Q: The target is the Retrotransposon Copia-like N-terminal domain-containing protein from Cajanus cajan.

Target sequence: MAEIREETKEQGKPLRSTYDLNSNDGPGNIITQVQLRGENYDEWARAMRASLRARRKWGFIDGAIKQPKEGTIEMEDWWTVQSTLVSWILNTIEPNLRSTISYMENARDLWEDIRERFSITN

Starting nanobody, numbered sequentially along the chain: QVQLVETGGGLVQPGGSLKLSCAASGSISSMLHMGWYRQAPGKQRELVATMLMVGFTKSEDSVKGRFTISRDNAKNTVYLQMNSLKPEDTAVYYCNAVSFDRGSRRYWGQGTQVTVSS

The two are predicted to dock like this:
């Protein structure tokens, strides 16, 4: 009885699949080999989208996955993924360029800031 | 496997201070976040404060300005400095962490009692 309770406690409870991260894909990983240099925004954006879709995390960027209620454990899980995505995005930006990019808590806001700055629009 | 060990609870007078510590042990390469929940008698467990790996913090409005969360990433330890304690802060305080070692998994400590009483 005691051994069963302690083993379960040590193994932890899995998060919902929406917020799950691969054991090989921590916040320190580089999830695409394409580094953002500025002029290659379209190439970088395509590679990043493909990688985030493969990890089922693109919905955090395009807004399909909504922020949950304040004060819930799910809200904490949502913010955990946000900080991971921010790290992944920043890790694919060339170091010289990275120093010019404002740090943001919300991955969608960071993505949009990069898109506005480097995409060829208008 | 991760074990969370809380220390620092106790009895304190209103207006006093306590510092809680939560150390993670076991096979930890990195935690996505660590934080604190509390549960008063007859009430549901509620978020107090959490710190994400990148240093962002989230906290409940009722403790903002009084409680400060901090983290030592090298030791996988989170701290909760509790100042200006009030009787309504009386609760069991639980450490909470999420790790990605075996997919994203949530761990809880055993809890440490904080009692604020004159």
């Amino acid at each position: 009885m005691a051994e069963i309770r302690e083993e379960t406690k040590e193994q932890g409870k899995p998060l919902r699949s929406t917020y799950d991260l691969n054991s090989n894909d921590g916040p320190g990983n580089i999830i695409t080999q394409v580094q953002l240099r500025g002029e290659n925004y379209d190439e970088w954006a395509r590679a990043m989208r493909a990688s985030l879709r493969a990890r089922r995390k693109w919905g955090f960027i395009d807004g399909a996955i909504k922020q949950p209620k304040e004060g819930t454990i799910e809200m904490e899980d949502w913010w955990t993924v946000q900080s991971t995505l921010v790290s992944w995005i920043l890790n694919t930006i060339e170091p010289n360029l990275r120093s010019t990019i404002s740090y943001m808590e919300n991955a969608r806001d960071l993505w949009e800031d990069i898109r506005e700055r480097f995409s060829i629009t208008n | 496997q991760v074990q969370l060990v809380e220390t620092g609870g106790g009895l304190v007078q209103p207006g006093g201070s306590l510092k809680l510590s939560c150390a993670a042990s076991g096979s930890i390469s990195s935690m996505l976040h660590m934080g604190w929940y509390r549960q008063a008698p007859g009430k549901q467990r509620e978020l107090v404060a959490t710190m994400l790996m990148v240093g962002f913090t989230k906290s409940e409005d009722s403790v903002k300005g009084r409680f400060t969360i901090s983290r030592d990433n090298a030791k996988n330890t989170v701290y909760l400095q509790m100042n200006s304690l009030k009787p309504e802060d009386t609760a069991v305080y639980y450490c909470n962490a999420v790790s990605f070692d075996r997919g994203s998994r949530r761990y809880w400590g055993q809890g440490t009692q904080v009692t604020v009483s004159s």

A: All structures and binding outcomes here come from computation, not from measurement.

Q: What does Phe56Tyr + Arg105Ile do to the nanobody?

A: Predicted binding is essentially unchanged, so the starting design remains the parent. In CDR2, Tyr56 gains a hydrogen bond to target Glu105 but leaves target Tyr103. In CDR3, Ile105 stays against target Gly12 without arginine's hydrogen bond to that backbone. Gains and losses may cancel.

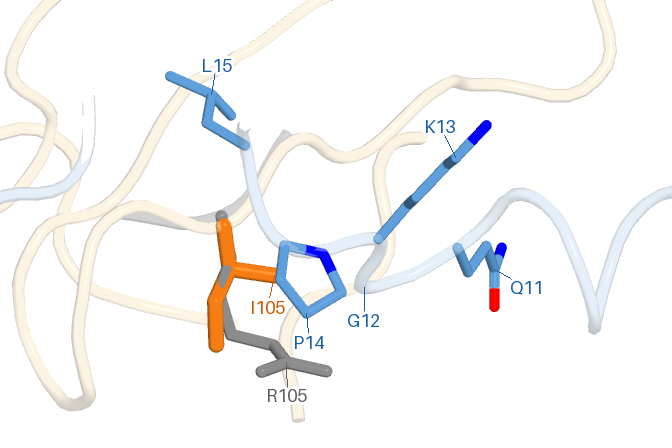
Arg105Ile beside target Gln11 to Leu15, with the old side chain gray, the new one orange and target residues blue. Each close-up shows one of several predicted models, with close polar atoms joined by dashes; the text goes by what most predictions agree on, which may be fewer bonds.

Q: How does Leu52Phe + Tyr107Asp fare?

A: It is expected to reduce affinity sharply. In the parent, CDR2's Leu52 rests against target Trp79 and Ser83, while CDR3's Tyr107 lies along target Gln11 and Gly12, hydrogen-bonding to the Gln11 backbone. The candidate cannot be placed reliably, so no new contacts explain the drop.

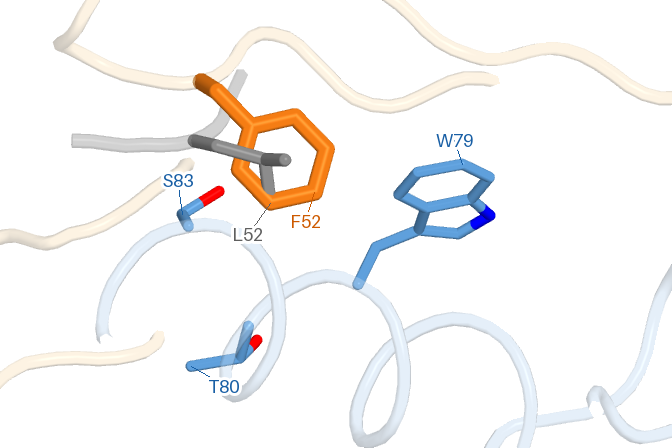
Leu52Phe with target Trp79, Thr80 and Ser83.

Q: And Leu32Val + Phe56Tyr + Tyr107His?

A: Predicted binding is far weaker, again without a trustworthy model of the complex. CDR1's Leu32 normally touches target Leu21, Pro27 and Thr80, which a shorter valine might not reach. Tyr56 is tolerated in an earlier candidate, so suspicion leans toward binder positions 32 and 107.

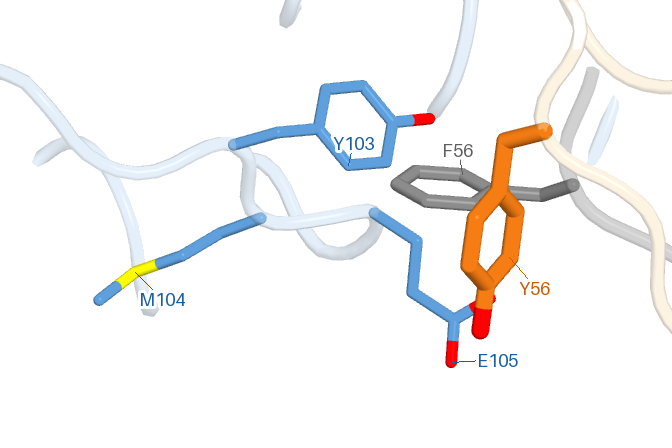
Phe56Tyr with target Tyr103, Met104 and Glu105.

Q: What about Phe100Asp + Ser104Val, both in CDR3?

A: Weaker binding is predicted. Phe100 covers target Ser23, Gly26 and Pro27, whereas the small, charged aspartate only grazes that loop. Valine lacks serine's hydroxyl, and although it keeps a backbone bond to target Leu21, the bonds to target Leu15 and Asp20 disappear. The nanobody also shifts position.

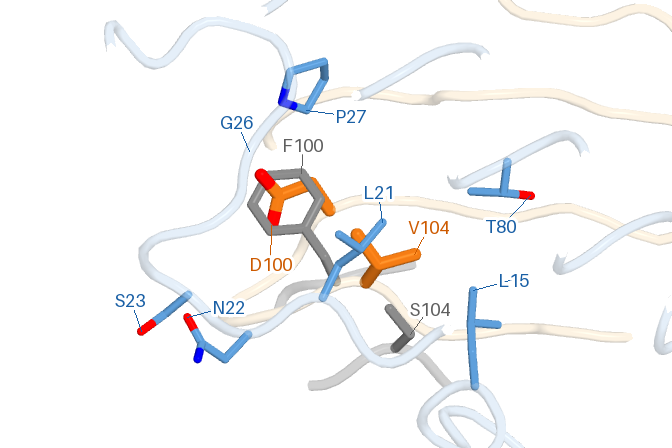
Phe100Asp + Ser104Val near target Leu15, Leu21, Ser23, Gly26 and Pro27.

Q: What follows from Arg106Lys + Tyr107Arg?

A: A large loss of affinity is expected. CDR3's Arg106 pairs its backbone with target Lys13, leans on target Ile73 and forms a salt bridge with target Asp77. Lysine keeps the charge but has less reach. No dependable binding arrangement emerges, and losing the Tyr107 ring could equally be responsible.

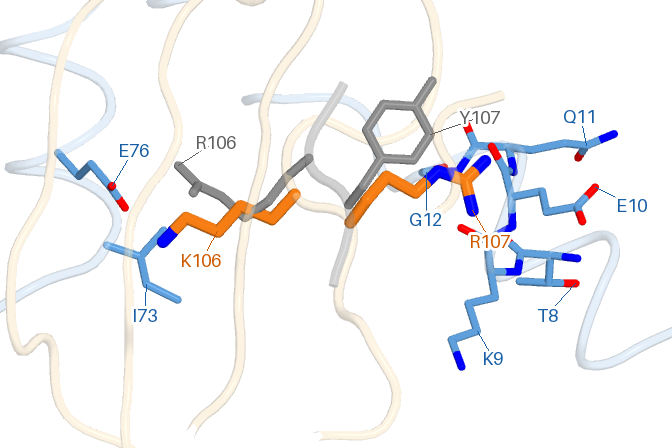
Arg106Lys + Tyr107Arg overlaid on the parent's pose, near target Thr8 to Gly12, Ile73 and Glu76.

Q: What happens with His33Tyr + Asn96Tyr?

A: This pair is expected to reduce affinity. In CDR1, Tyr33 trades histidine's hydrogen bond to target Thr80 for contact with target Glu76 and Trp79. CDR3's position 96, previously without a steady partner, now hydrogen-bonds to that glutamate, while binder Thr50 stops doing so. The nanobody moves, perhaps to accommodate two bulky rings.

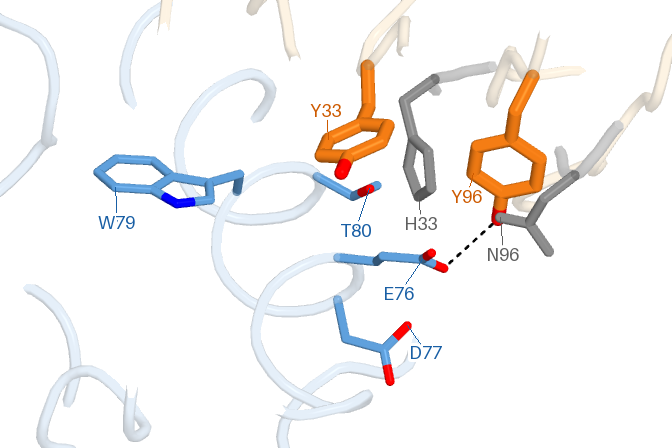
His33Tyr + Asn96Tyr with target Glu76, Asp77, Trp79 and Thr80.

Q: And Leu32Ile + Arg106Leu?

A: Predicted binding is much weaker, and the candidate's placement is too uncertain to read contacts from. Isoleucine changes the shape facing target Leu21, Pro27 and Thr80, and leucine cannot form a salt bridge with target Asp77. Either could matter.

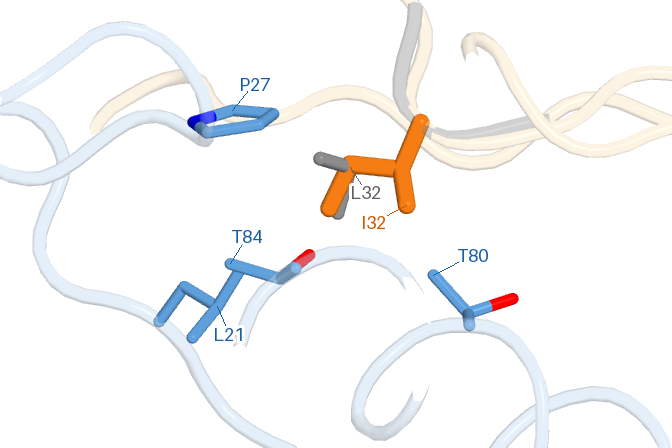
Leu32Ile overlaid on the parent's pose, with target Leu21, Pro27, Thr80 and Thr84.

Q: How does Leu52Tyr + Arg105His compare?

A: Predicted binding holds about level, and the parent stays. Tyr52 keeps contact with target Trp79, exchanges target Ser83 for Thr80, and hydrogen-bonds to target Glu76. His105 lies along target Gly12 to Pro14 but loses the hydrogen bond to Gly12. As with isoleucine, this suggests binder position 105 can do without arginine.

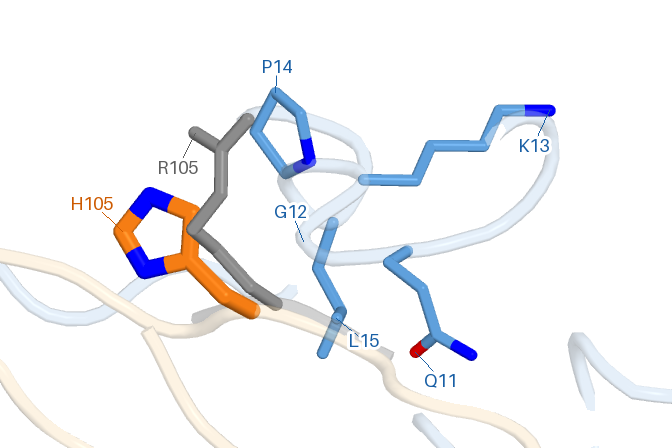
Arg105His beside target Gln11 to Leu15.

Q: What about His33Arg + Met53Phe + Arg102Gly?

A: These are expected to enhance affinity, and the candidate becomes the parent. Arg33 retains the hydrogen bond to target Thr80, adding one to the target's Glu76 backbone and a salt bridge with its Asp77. A long, positive side chain plausibly suits this acidic stretch of helix. CDR2's Phe53 keeps methionine's contact with target Pro27 and also reaches target Ser83 and Thr84. CDR3's position 102 only skims the target, before and after. The individual contributions cannot be separated.

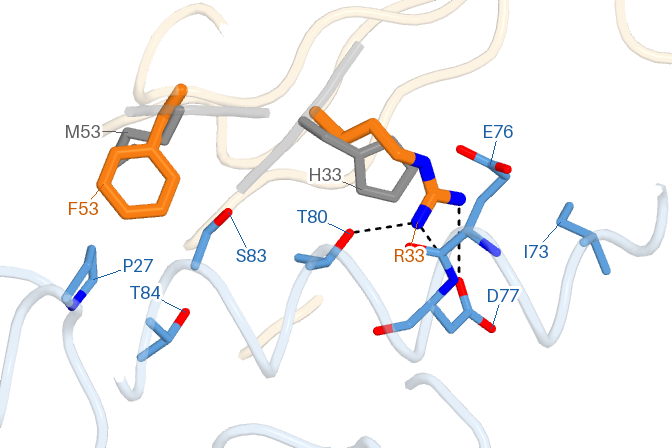
His33Arg + Met53Phe near target Pro27, Glu76, Asp77, Thr80, Ser83 and Thr84.

Q: What does Gly103Asp + Ser104Thr do in CDR3?

A: Predicted binding is weaker. Position 103 has little contact either way. Thr104 gains a backbone bond to target Leu15 but loses serine's hydrogen bonds to target Asp20 and Leu21. Threonine, like valine, branches close to the backbone and may fit poorly, though replacing flexible glycine could also contribute.

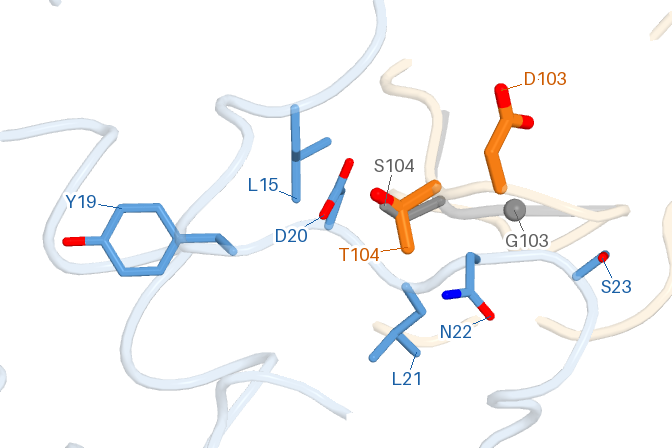
Gly103Asp + Ser104Thr with target Leu15 and Tyr19 to Ser23.

Q: And Arg33Ser + Gly102Trp + Tyr107Lys?

A: Affinity is expected to fall steeply. Ser33 hydrogen-bonds to target Glu76 but no longer engages target Asp77 or Thr80. Trp102 finds no stable partner, Lys107 abandons tyrosine's contacts with target Gln11 and Gly12, and the nanobody settles differently.

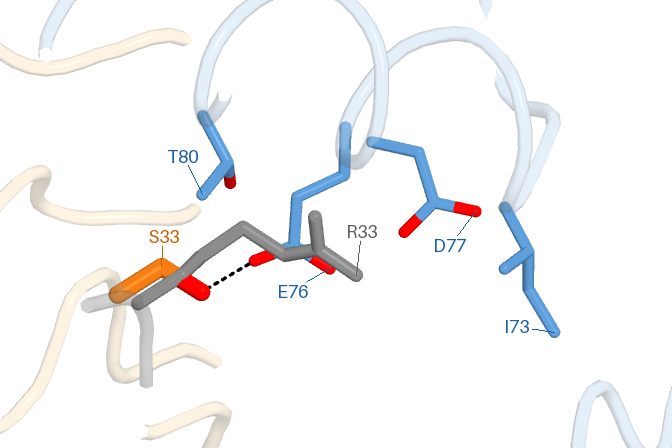
Arg33Ser with target Ile73, Glu76, Asp77 and Thr80.

Q: How does Thr50Pro + Phe56Ile + Arg106Asn turn out?

A: Far weaker binding is predicted. In CDR2, Pro50 loses threonine's hydrogen bond to target Glu76, and Ile56 hardly reaches target Glu105. Asn106 preserves the backbone pairing with target Gly12 and Lys13 but loses target Leu15, Ile73 and Asp77. The pose changes, suggesting that backbone pairing alone cannot hold it.

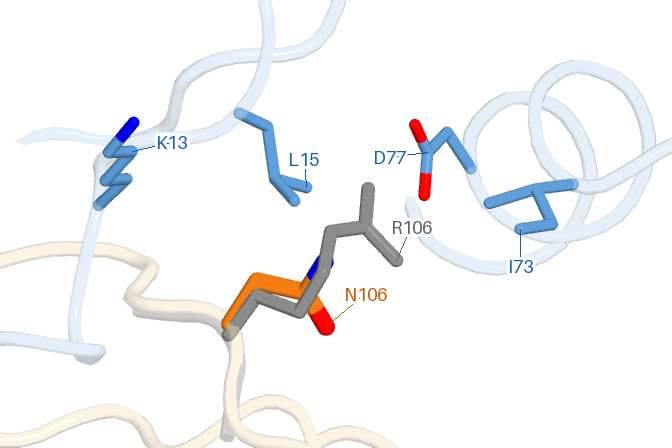
Arg106Asn with target Lys13, Leu15, Ile73 and Asp77.

Q: What about Arg33Ile + Phe56Tyr + Phe100Tyr?

A: The combination is expected to reduce affinity. Ile33 touches target Glu76 and Thr80 but forfeits arginine's hydrogen bonds and salt bridge. Tyr56 adds a hydrogen bond to target Glu105, and Tyr100 adds bonds to the backbone of target Asn22, Ser23 and Gly26. These apparently fail to compensate.

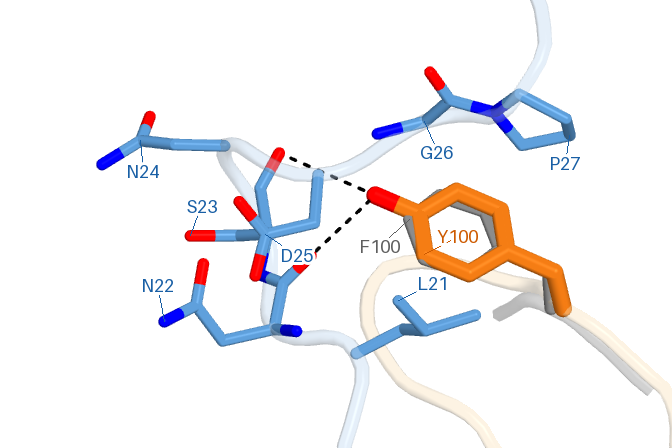
Phe100Tyr against target Leu21 to Pro27.

Q: And Arg33Leu + Gly102Ser + Gly103Ser?

A: Predicted binding is much weaker. Leu33 merely brushes target Glu76 and Thr80, with no charge to offer target Asp77. Both serines, like the glycines they replace, make only marginal contact. Losing arginine is a likely cause, although a stiffer CDR3 might add to it.

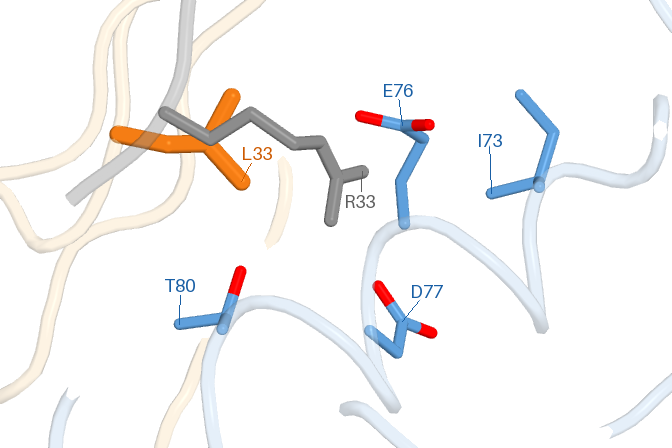
Arg33Leu with target Ile73, Glu76, Asp77 and Thr80.

Q: What comes of Lys58Arg + Phe100Tyr?

A: Predicted binding is stronger, making this the new parent. In CDR2, Arg58 keeps lysine's contact with target Trp79 and adds salt bridges to target Glu70 and Glu76, as its broad, charged tip allows. Tyr100 still covers the target loop and now hydrogen-bonds to its backbone at Asn22 and Asp25. Neither mutation is tested alone, so both may contribute.

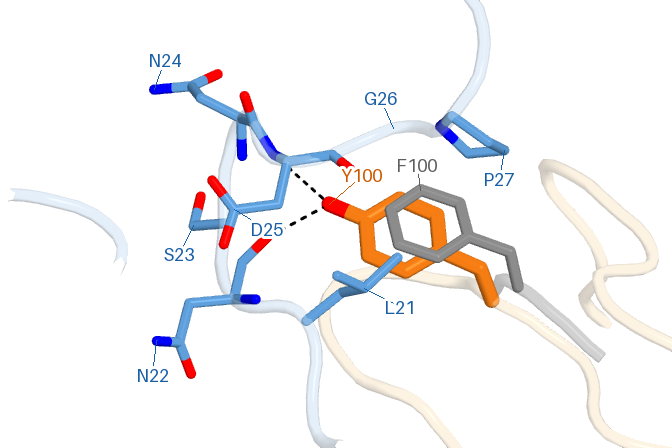
Phe100Tyr alongside target Leu21 to Pro27.

Q: What about Val54Ala + Arg106Pro?

A: They are expected to reduce affinity greatly. CDR2's Ala54 keeps a backbone bond to target Ser83 but loses valine's contacts with target Ser87 and Tyr103. Proline has neither a charge nor a backbone NH, and position 106 loses all steady contact, including the strand pairing and the bridge to target Asp77. The nanobody shifts too.

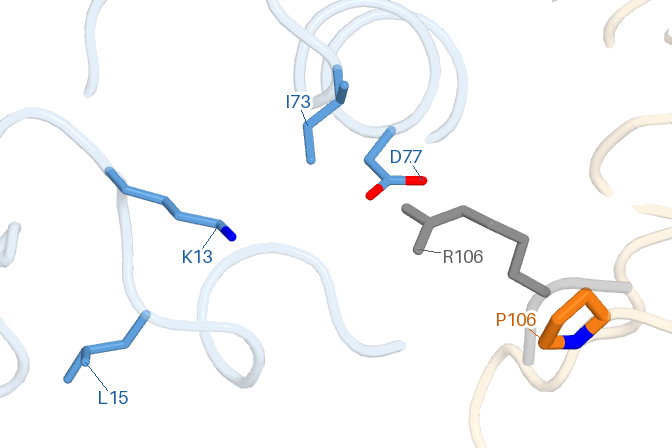
Arg106Pro with target Lys13, Leu15, Ile73 and Asp77.

Q: How does Ser30His + Ser104Ile do?

A: Binding is predicted to be far weaker. CDR1's position 30 touches target Pro27 either way. Ile104 contacts target Leu15 and Leu21 but loses all of serine's hydrogen bonds to them and to target Asp20. That points toward the isoleucine, consistent with the valine and threonine candidates.

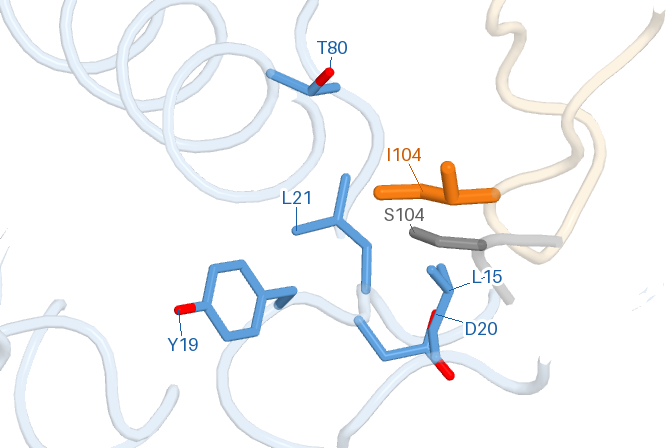
Ser104Ile with target Leu15, Tyr19 to Leu21, and Thr80.

Q: And Leu52Tyr + Tyr100Trp?

A: This pair is expected to enhance affinity and is carried forward. Tyr52 keeps leucine's contacts with target Trp79 and Ser83, adding target Thr80 and a hydrogen bond to target Glu76. Trp100 spreads its larger ring system over the loop from target Leu21 to Pro27, hydrogen-bonding to the backbone at Leu21 and Asn22. Tyr52 also appears in a neutral candidate, but with different partners, so credit stays unassigned.

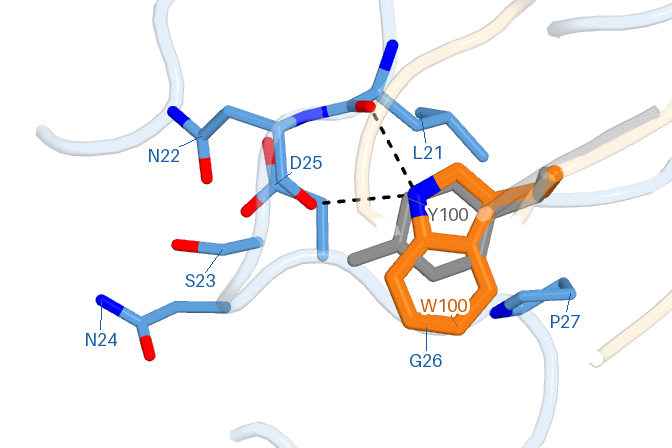
Tyr100Trp against target Leu21 to Pro27.

Q: Which design is best overall?

A: That last candidate, which carries His33Arg + Leu52Tyr + Met53Phe + Lys58Arg + Phe100Trp + Arg102Gly relative to the start. Its predicted binding is far stronger than the starting design's, and its interface is modelled with confidence.

Final sequence: QVQLVETGGGLVQPGGSLKLSCAASGSISSMLRMGWYRQAPGKQRELVATMYFVGFTRSEDSVKGRFTISRDNAKNTVYLQMNSLKPEDTAVYYCNAVSWDGGSRRYWGQGTQVTVSS

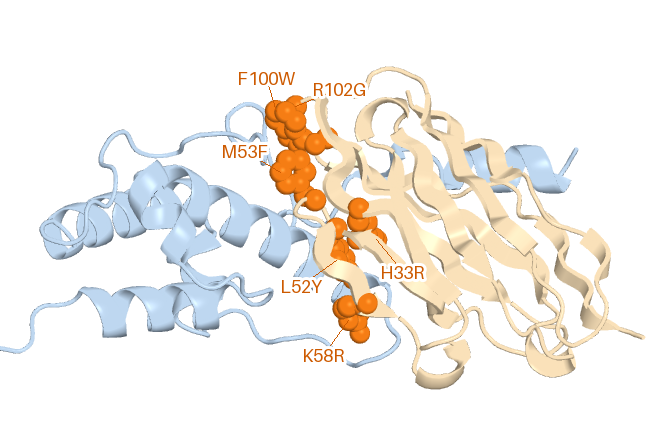
The final complex, with the target pale blue, the binder pale orange and side chains that differ from the start as orange spheres.

Q: What does this target want from a binder?

A: The predictions favor arginines at binder positions 33, 58 and 106, facing the target's acidic Glu70, Glu76 and Asp77. They favor a large aromatic that can hydrogen-bond at binder position 100, over the target's Leu21 to Pro27 loop, and accommodate CDR2 rings at 52, 53 and 56 around target Trp79 and Ser83. Along the target's Gln11 to Leu21 stretch, they favor a small, hydrogen-bonding serine at binder position 104, an intact backbone pairing at 106 and tyrosine at 107, while 105 appears tolerant.

Since mutations always come in groups, the warnings are inferences. On the binder, the predictions argue against uncharged replacements for Arg33, branched side chains at 104, aspartate at 100, and replacing Leu32, Arg106 or Tyr107, even with something similar.